# Nanobody replacements against a Phenylobacterium GIY-YIG nuclease family protein

The site on this GIY-YIG nuclease family protein from Phenylobacterium posed a problem of mixed chemistry. Its strands and loops set leucine, isoleucine and proline beside arginines, so a binder had to cover nonpolar surface while accommodating positive charge. All structures and binding effects described here were computed, not measured.

Target, possibly one domain of the protein: MQDFIELLGASGAAYRFRRRLTGTPHLPAAGNYVLVQETASGFKVLTVGASLDLSTLRPPSAARTGRRQSHLFTRLNIARAARTAEHEDLAANYQAARLVTDDA

Starting nanobody: QVQLQESGGGLVQPGGSLRLSCAASGSDISDYDAGWYRQAPGKQREPVAISLGDGDTTYAEPVKGRFTISRDNAQNKVYLQMNSLKPEDTAVYYCWLQDELTQDLSWGQGTQVTVSS

In silico complex, binder last:
């Protein structure tokens, strides 16, 4: 899986995400995230999320033999208004994905 | 291993300005995410400003429009220009760097900023 992916929102804006490595601590900062699963033709977006602290997210475990691997990608975004707007823009483009936010 | 040293803190009156500097050694910062956190007495450390490796920046709402993060890759330094300082900006300011690929994270030891009338 690539170290970075770029996703388009419904607006056509592009958002760059970095792959969360297993075993490496993430910076404790707010931002956007996506969970993707590998497919034969690329990947499928499973979850579009926003978090007040990306370091609380756990990268998925290694896939068992014969199963497709999932990956967590994060984007630092500490301004609440921008984080919310980007979340909504991505959610509108990935309507089959699970939507998650911890705006408490 | 990247080592970081902050400087530029001090005592300043409300409305004043300071420029914090973070000198990095041990690695070239051009491919790093960089930023500043701050911690006021009795509060949790909070992010202030972030400069992503691709050139994008993001700021915490209380400092937006007053603080500017910048880099000098040739001198291997990260800066935080702080204008229109307020008493609530009083804190220890920490710089950090994170390698975009390995995700190794390094912190400085902090520099005190005190805004007092």
């Amino acid at each position: 899986m690539q170290d970075f992916i770029e996703l388009l929102g419904a607006s056509g804006a592009a958002y760059r995400f970095r792959r969360r490595l297993t075993g490496t601590p993430h910076l404790p900062a707010a931002g956007n995230y996506v969970l993707v699963q590998e497919t034969a033709s690329g990947f499928k977006v499973l979850t579009v999320g926003a978090s007040l602290d990306l370091s609380t997210l756990r990268p998925p475990s290694a896939a068992r033999t014969g199963r497709r691997q999932s990956h967590l990608f994060t984007r630092l975004n500490i301004a609440r208004a921008a984080r919310t707007a980007e979340h909504e823009d991505l959610a509108a483009n990935y309507q089959a994905a699970r939507l998650v936010t911890d705006d408490a | 291993q990247v080592q970081l040293q902050e400087s530029g803190g001090g005592l300043v009156q409300p409305g004043g300005s300071l420029r914090l500097s973070c000198a990095a050694s041990g690695s070239d910062i051009s491919d790093y995410d960089a930023g500043w956190y701050r911690q006021a007495p009795g509060k949790q450390r909070e992010p202030v400003a972030i400069s992503l490796g691709d050139g994008d920046t993001t700021y915490a709402e209380p400092v937006k429009g007053r603080f500017t993060i910048s880099r000098d890759n040739a001198q291997n330094k990260v800066y935080l220009q702080m204008n229109s300082l307020k008493p609530e900006d009083t804190a220890v300011y920490y710089c950090w760097l994170q390698d975009e690929l390995t995700q190794d994270l390094s912190w400085g030891q902090g520099t005190q900023v005190t805004v007092s009338s």

Numbering is sequential along each chain and follows no antibody scheme. Each variant was made from, and compared with, the best design so far, called the template.

## 1. Asp54Glu + Thr58Ile + Tyr59Gly

Asp54Glu + Thr58Ile + Tyr59Gly, all in CDR2, was computed to be strongly unfavorable, leaving no reliable binding arrangement. In the template, Asp54 formed a salt bridge with target Arg16, Thr58 hydrogen-bonded to the backbone of target Ile78, and Tyr59 only grazed the target. The replacements lengthened an acid, removed a hydroxyl and added backbone flexibility, and their effects could not be separated.

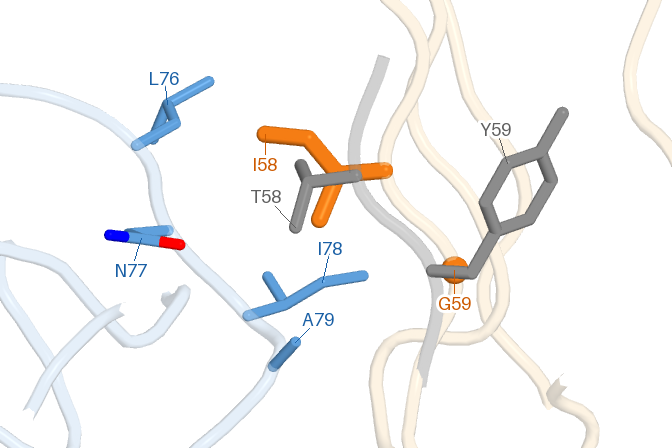
Thr58Ile and Tyr59Gly near target Leu76, Asn77, Ile78 and Ala79, with old side chains gray, new ones orange and target residues blue. In every panel, a dashed line is a polar contact in that particular model; a bond that most other predictions lack is treated as absent in the text.

## 2. Tyr59Arg

Tyr59Arg left predicted binding essentially unchanged and was not kept. Arginine brushed target Ile78 and Ala79 as lightly as tyrosine had, suggesting that this peripheral position did not need an aromatic ring.

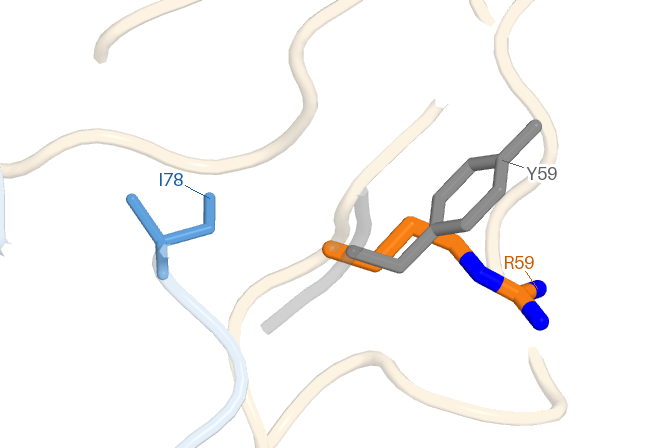
Tyr59Arg beside target Ile78.

## 3. Trp96Val

Trp96Val, in CDR3, gave a better predicted binder and became the template. Valine still packed against target Leu27. Elsewhere, binder Pro47 reached target Ala29, while binder Gln98 and Gln103 gained hydrogen bonds to the target's Pro25 backbone and Thr24, respectively. Binder Ile50 lost its packing on target Ile78, and binder Trp107 on Leu27. Removing the bulky indole may have let the target loop settle closer to CDR3.

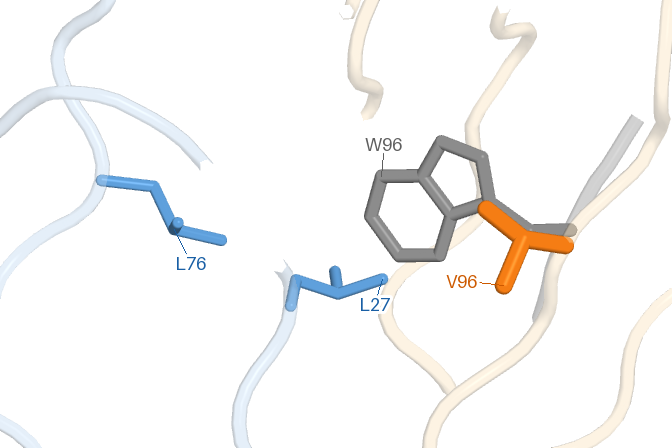
Trp96Val with target Leu27 and Leu76.

## 4. Asp56Thr

Asp56Thr, in CDR2, was computed to be neutral, and the template stood. Aspartate had only skimmed target Arg75 and threonine made no persistent contact, so there was apparently little to lose.

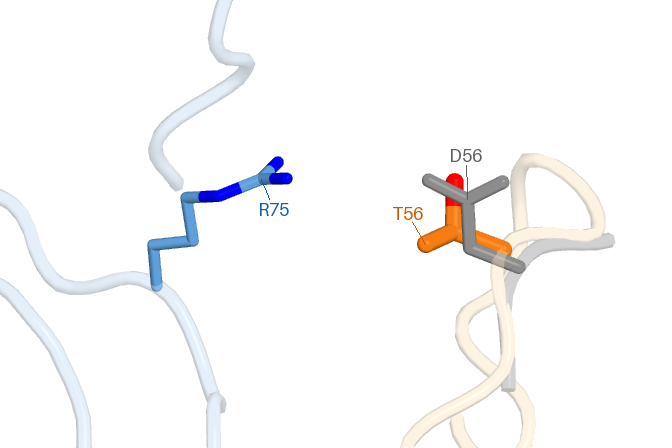
Asp56Thr near target Arg75.

## 5. Leu105Arg

Leu105Arg was predicted to weaken binding severely and was discarded. This CDR3 leucine had rested against target Pro25 and Leu27, whereas the variant could not be placed on the target with confidence. A charged guanidinium group was probably costly to bury against that nonpolar patch.

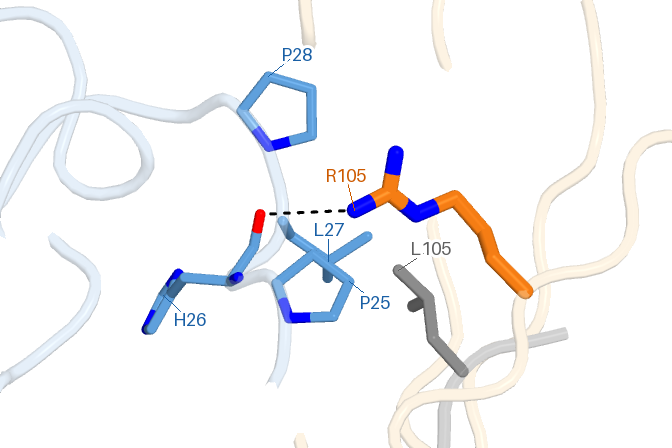
Leu105Arg beside target Pro25, His26, Leu27 and Pro28.

## 6. Asp31Asn

Asp31Asn, in CDR1, was computed to be favorable and was carried forward. Neither the acid nor the amide held a steady contact with the target. A hydrogen bond appeared far along the chain, between binder Glu61 and the backbone of target Arg80, but the local contacts did not explain the gain.

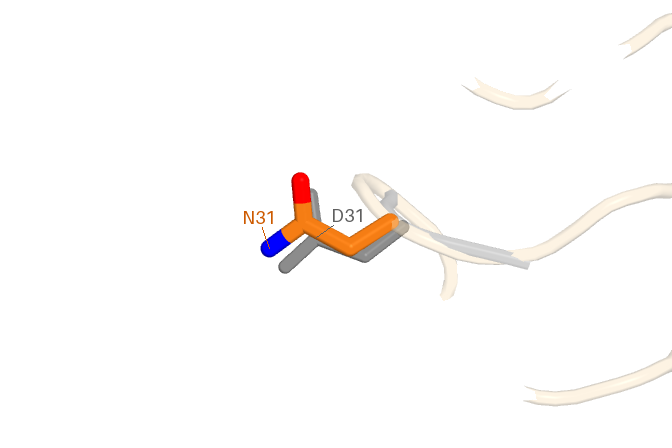
Asp31Asn, with no target residue close enough to be drawn.

## 7. Thr58His

Thr58His made a much poorer predicted binder and was dropped. Threonine had packed against target Asn77 and Ile78 and hydrogen-bonded to the Ile78 backbone, while histidine kept only the Ile78 packing. Binder Trp107 gained contact with target Pro28, but salt bridges from binder Asp56 to target Arg75 and binder Glu100 to target Arg16 disappeared, along with the Glu61 hydrogen bond. The larger ring may have shifted the whole interface.

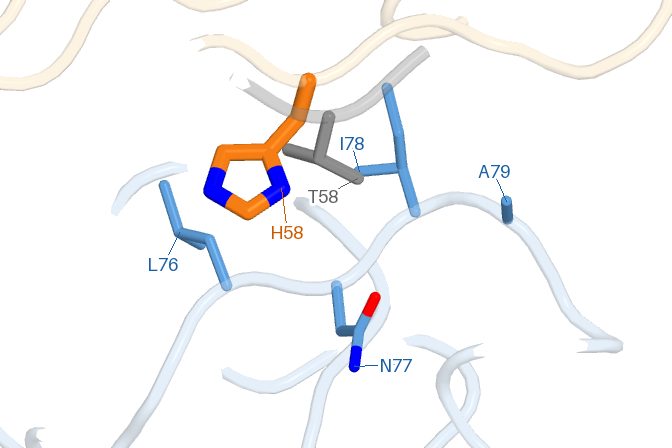
Thr58His with target Leu76, Asn77, Ile78 and Ala79.

## 8. Asp56Glu

Asp56Glu made no appreciable difference to predicted binding and was not adopted. In this template, aspartate formed a salt bridge with target Arg75, and glutamate preserved it. The flexible arginine could presumably accommodate either length of acid.

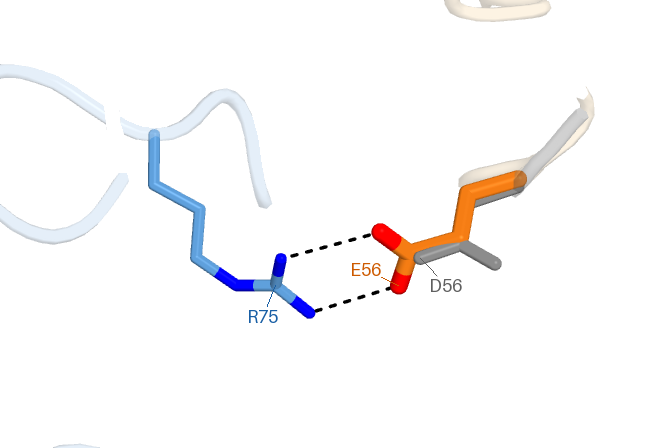
Asp56Glu beside target Arg75.

## 9. Leu101Lys

Leu101Lys, in CDR3, was predicted to strengthen binding and joined the template. Leucine had made only glancing contact with target Asp3, Phe4 and Leu21, and lysine merely brushed Leu21. A charged side chain may have suited this seemingly exposed edge near the acidic Asp3, but no salt bridge appeared to support that explanation.

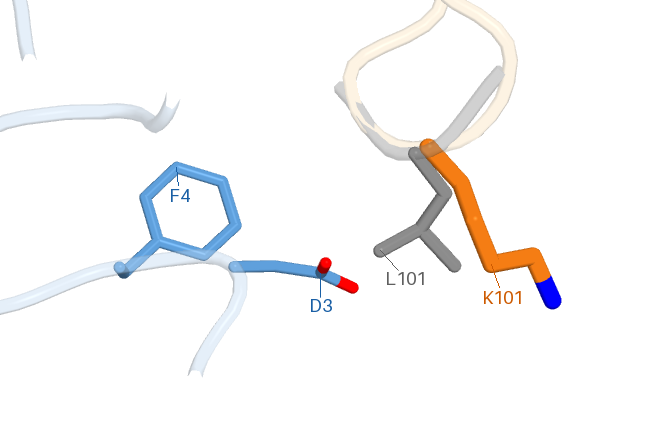
Leu101Lys near target Asp3 and Phe4.

## 10. Thr58Ile

Thr58Ile, now on its own, was computed to be unfavorable, so threonine stayed. Isoleucine packed against target Leu76 and Ile78 but gave up the Asn77 contact and the hydrogen bond to the Ile78 backbone. Binder Leu52 also lost its packing on Leu76, and binder Glu61 a hydrogen bond to the backbone of target Ala81. Since isoleucine shares threonine's branching, this result and the histidine variant together pointed to the value of a small side chain with a hydroxyl.

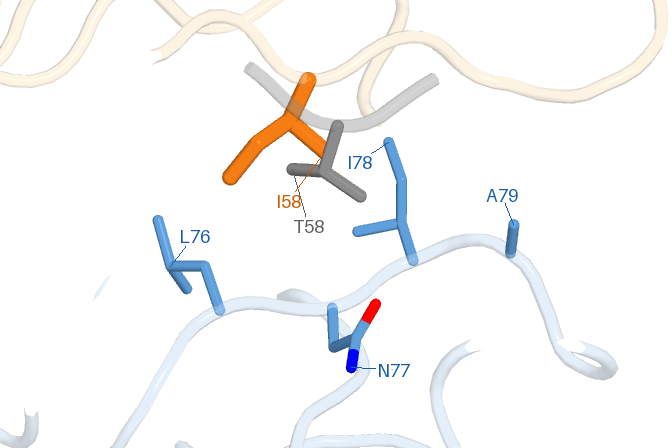
Thr58Ile with target Leu76, Asn77, Ile78 and Ala79.

## 11. Tyr59Glu + Gln103Glu + Leu105Arg

Tyr59Glu + Gln103Glu + Leu105Arg was a far poorer predicted binder, with no dependable model of the complex, and was rejected. Binder Tyr59 had been peripheral, but Gln103 had hydrogen-bonded to target Thr24 and the backbones of Arg19 and Leu21. Glutamate lacks the amide's hydrogen-bond donor, which may have mattered. However, Leu105Arg had been highly damaging alone, so the cost of either glutamate remained unknown.

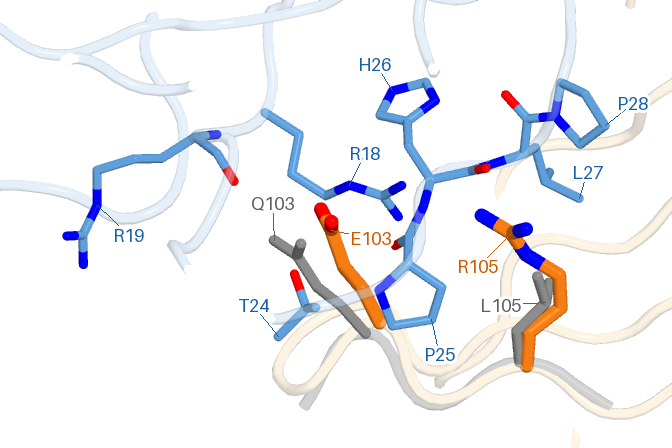
Gln103Glu and Leu105Arg laid onto the earlier design's pose, with target Arg18, Arg19 and Thr24 through Pro28.

## 12. Asp56Thr

Asp56Thr, tried on the newer template, was again neutral for predicted binding and was not retained. This time it removed a salt bridge with target Arg75, and threonine supplied no lasting contact in its place. The ion pair evidently contributed little, perhaps because water could solvate its charges about as well.

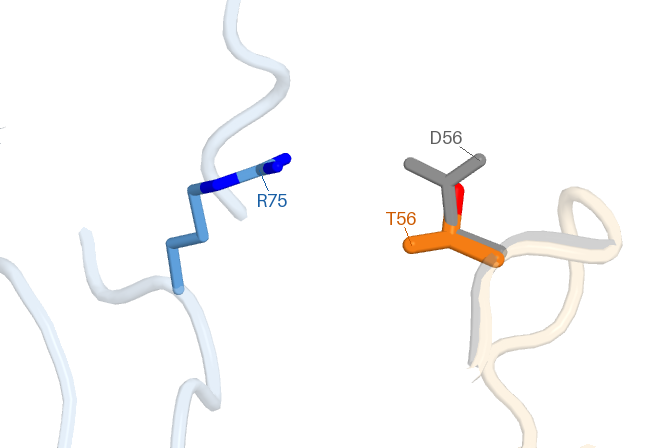
Asp56Thr near target Arg75.

## 13. Asp28Ser

Asp28Ser, in CDR1, left predicted binding about the same, and the template was unchanged. Neither residue engaged the target consistently. Unlike the replacement at binder position 31, removing this negative charge brought no gain.

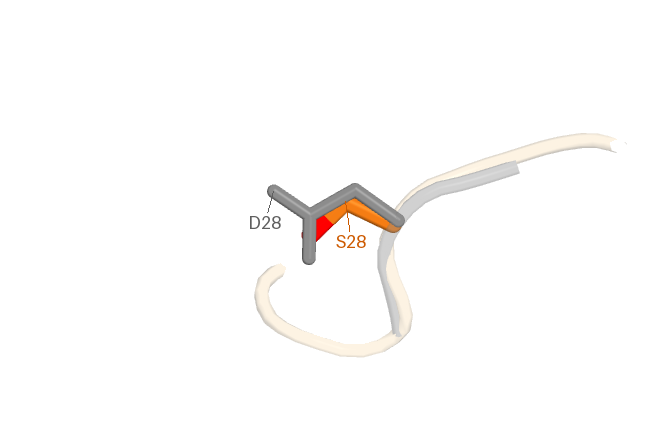
Asp28Ser, with no target residue near enough to be shown.

## 14. Lys101Trp

Lys101Trp was predicted to weaken binding, so lysine was kept. Tryptophan packed against target Asp3 and Phe4, whereas lysine had only grazed Leu21, so added contact did not make a better design. Lysine had now outperformed both leucine and tryptophan, suggesting a preference for a polar or positive side chain here.

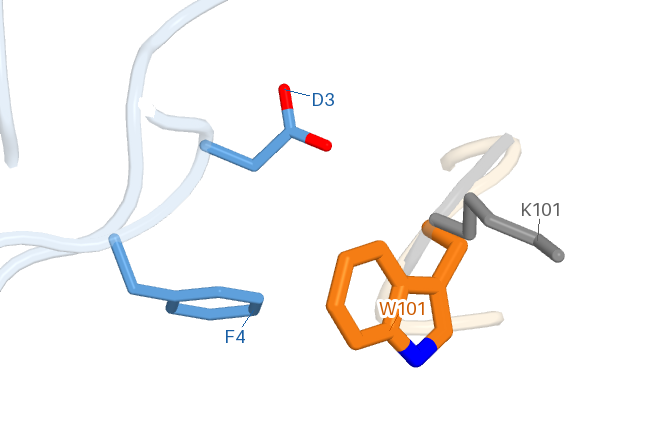
Lys101Trp beside target Asp3 and Phe4.

## 15. Gln98Tyr

Gln98Tyr, in CDR3, was computed to be roughly neutral and was set aside. Tyrosine maintained the hydrogen bond to the backbone of target Pro25, but exchanged glutamine's hydrogen bond with target Arg18 for packing against Arg18, His26 and Leu27. Binder Glu100 also gained a salt bridge with Arg18. The gains and the loss appeared to balance.

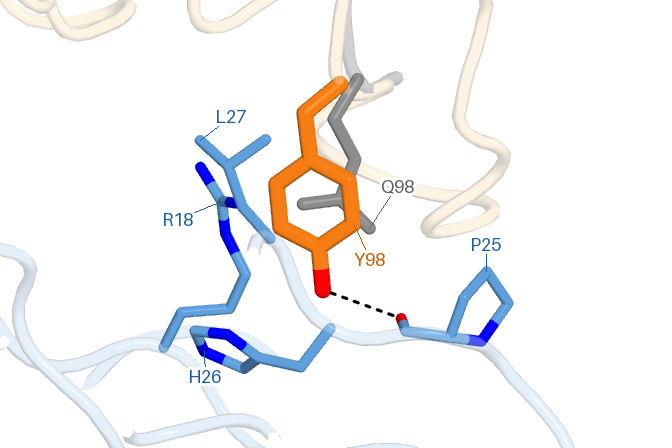
Gln98Tyr with target Arg18, Pro25, His26 and Leu27.

## 16. Asp28Ser + Ile50Phe + Gly53Val

Asp28Ser + Ile50Phe + Gly53Val produced a better predicted binder, and all were carried forward. In CDR2, Ile50 had packed only against target Leu76, while phenylalanine also reached Ala29 and Ile78. Binder Val53 lightly touched target Arg16, where glycine had made no stable contact, and Ser28 stayed clear of the target.

Elsewhere, binder Asp33 gained packing on target Leu76, Asp54 a salt bridge with target Arg75, and Gln98 a hydrogen bond to the target's Leu27 backbone. Binder Glu61 lost its contacts with target Ala79 and Ala81. Because Asp28Ser alone had been neutral, the CDR2 replacements were the likelier cause. Phenylalanine spanning nonpolar residues was a plausible explanation, but its effect was never separated from valine's.

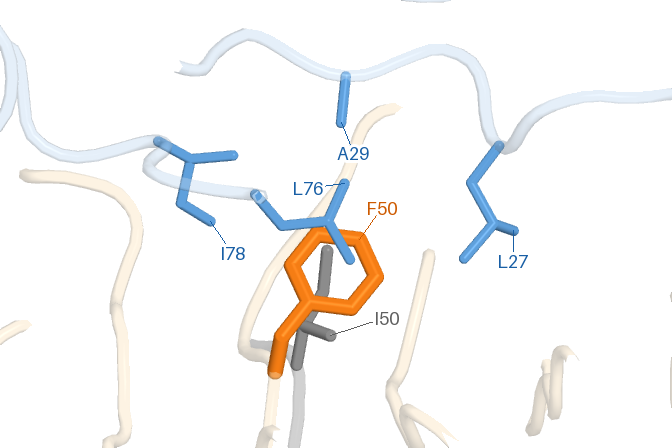
Ile50Phe among target Leu27, Ala29, Leu76 and Ile78.

## 17. Leu52Gln + Tyr59Pro + Glu100Lys

Leu52Gln + Tyr59Pro + Glu100Lys was computed to be highly unfavorable, yielded no trustworthy complex, and was abandoned. In the template, Leu52 covered target Leu76, Tyr59 lay at the margin, and Glu100 packed against target Phe4 while pairing with Arg16. Glutamine made a nonpolar contact polar, proline could have distorted the backbone, and lysine reversed the charge facing an arginine. Any of these might have contributed.

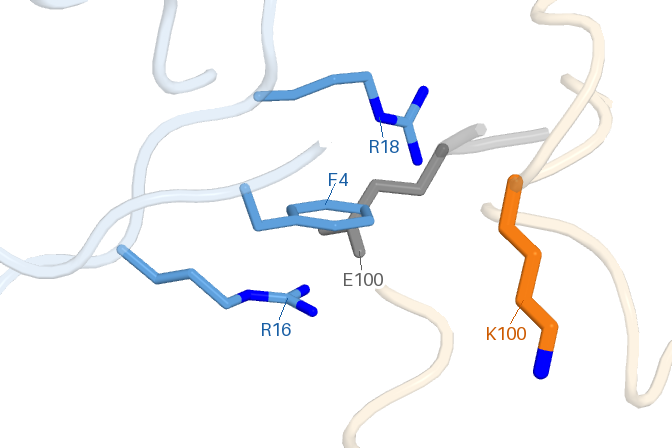
Glu100Lys with target Phe4, Arg16 and Arg18.

## 18. Leu52Phe

Leu52Phe was predicted to weaken binding greatly, and leucine remained. Phenylalanine still packed against target Leu76, but binder Asp33 lost its contact with that residue, and binder Asp54 lost both its packing on target Arg16 and its salt bridge with Arg75. New packing of binder Glu61 on target Ala79 and binder Gln103 on target Arg18 did not compensate. The rigid ring probably displaced its neighbors.

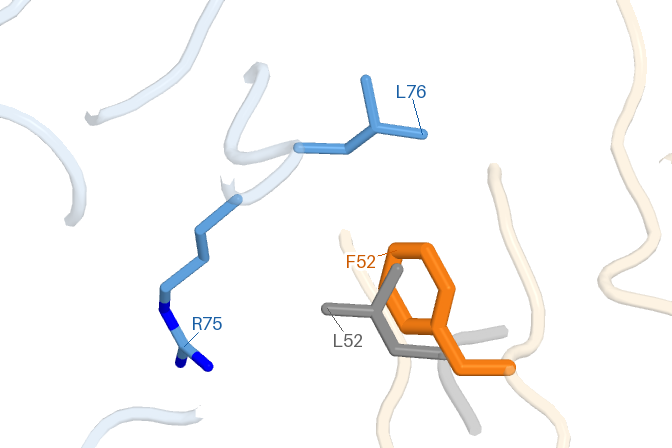
Leu52Phe beside target Arg75 and Leu76.

## The resulting design and what the target favored

The best design came from variant 16 and carried Asp28Ser + Asp31Asn + Ile50Phe + Gly53Val + Trp96Val + Leu101Lys. It was a far better predicted binder than the starting nanobody, with a confidently modelled interface.

Final nanobody: QVQLQESGGGLVQPGGSLRLSCAASGSSISNYDAGWYRQAPGKQREPVAFSLVDGDTTYAEPVKGRFTISRDNAQNKVYLQMNSLKPEDTAVYYCVLQDEKTQDLSWGQGTQVTVSS

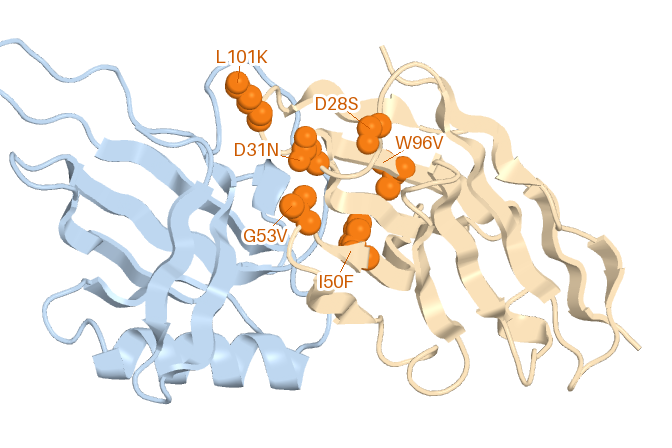
The whole final complex, with the target pale blue, the binder pale orange and side chains that differ from the start as orange spheres.

The predictions favored nonpolar side chains of the right size over the target's hydrophobic patches. Around target Pro25, Leu27 and Pro28, that meant binder Val96 and Leu105, supported by framework Tyr37 and Trp107, which were never varied. Around target Leu76 and Ile78, it meant Leu52 and Thr58, with the threonine hydrogen-bonding to the target backbone. Phe50 reached between these regions, although its benefit was seen only in combination.

Polar contacts completed the modelled interface. Binder Asp33, Glu100 and Asp54 paired with target Arg18, Arg16 and Arg75, respectively, and Gln98 and Gln103 hydrogen-bonded to the target backbone. Of these, only Gln98 was replaced alone, and it tolerated tyrosine. The predictions also preferred Asn31 and Lys101, for less clear reasons, and were indifferent to the single replacements at binder positions 28, 56 and 59.

They disfavored arginine at binder position 105, histidine or isoleucine at 58, phenylalanine at 52, and tryptophan at 96 or 101. Overall, they favored close-fitting nonpolar contacts and preserved backbone hydrogen bonds over simply adding bulk.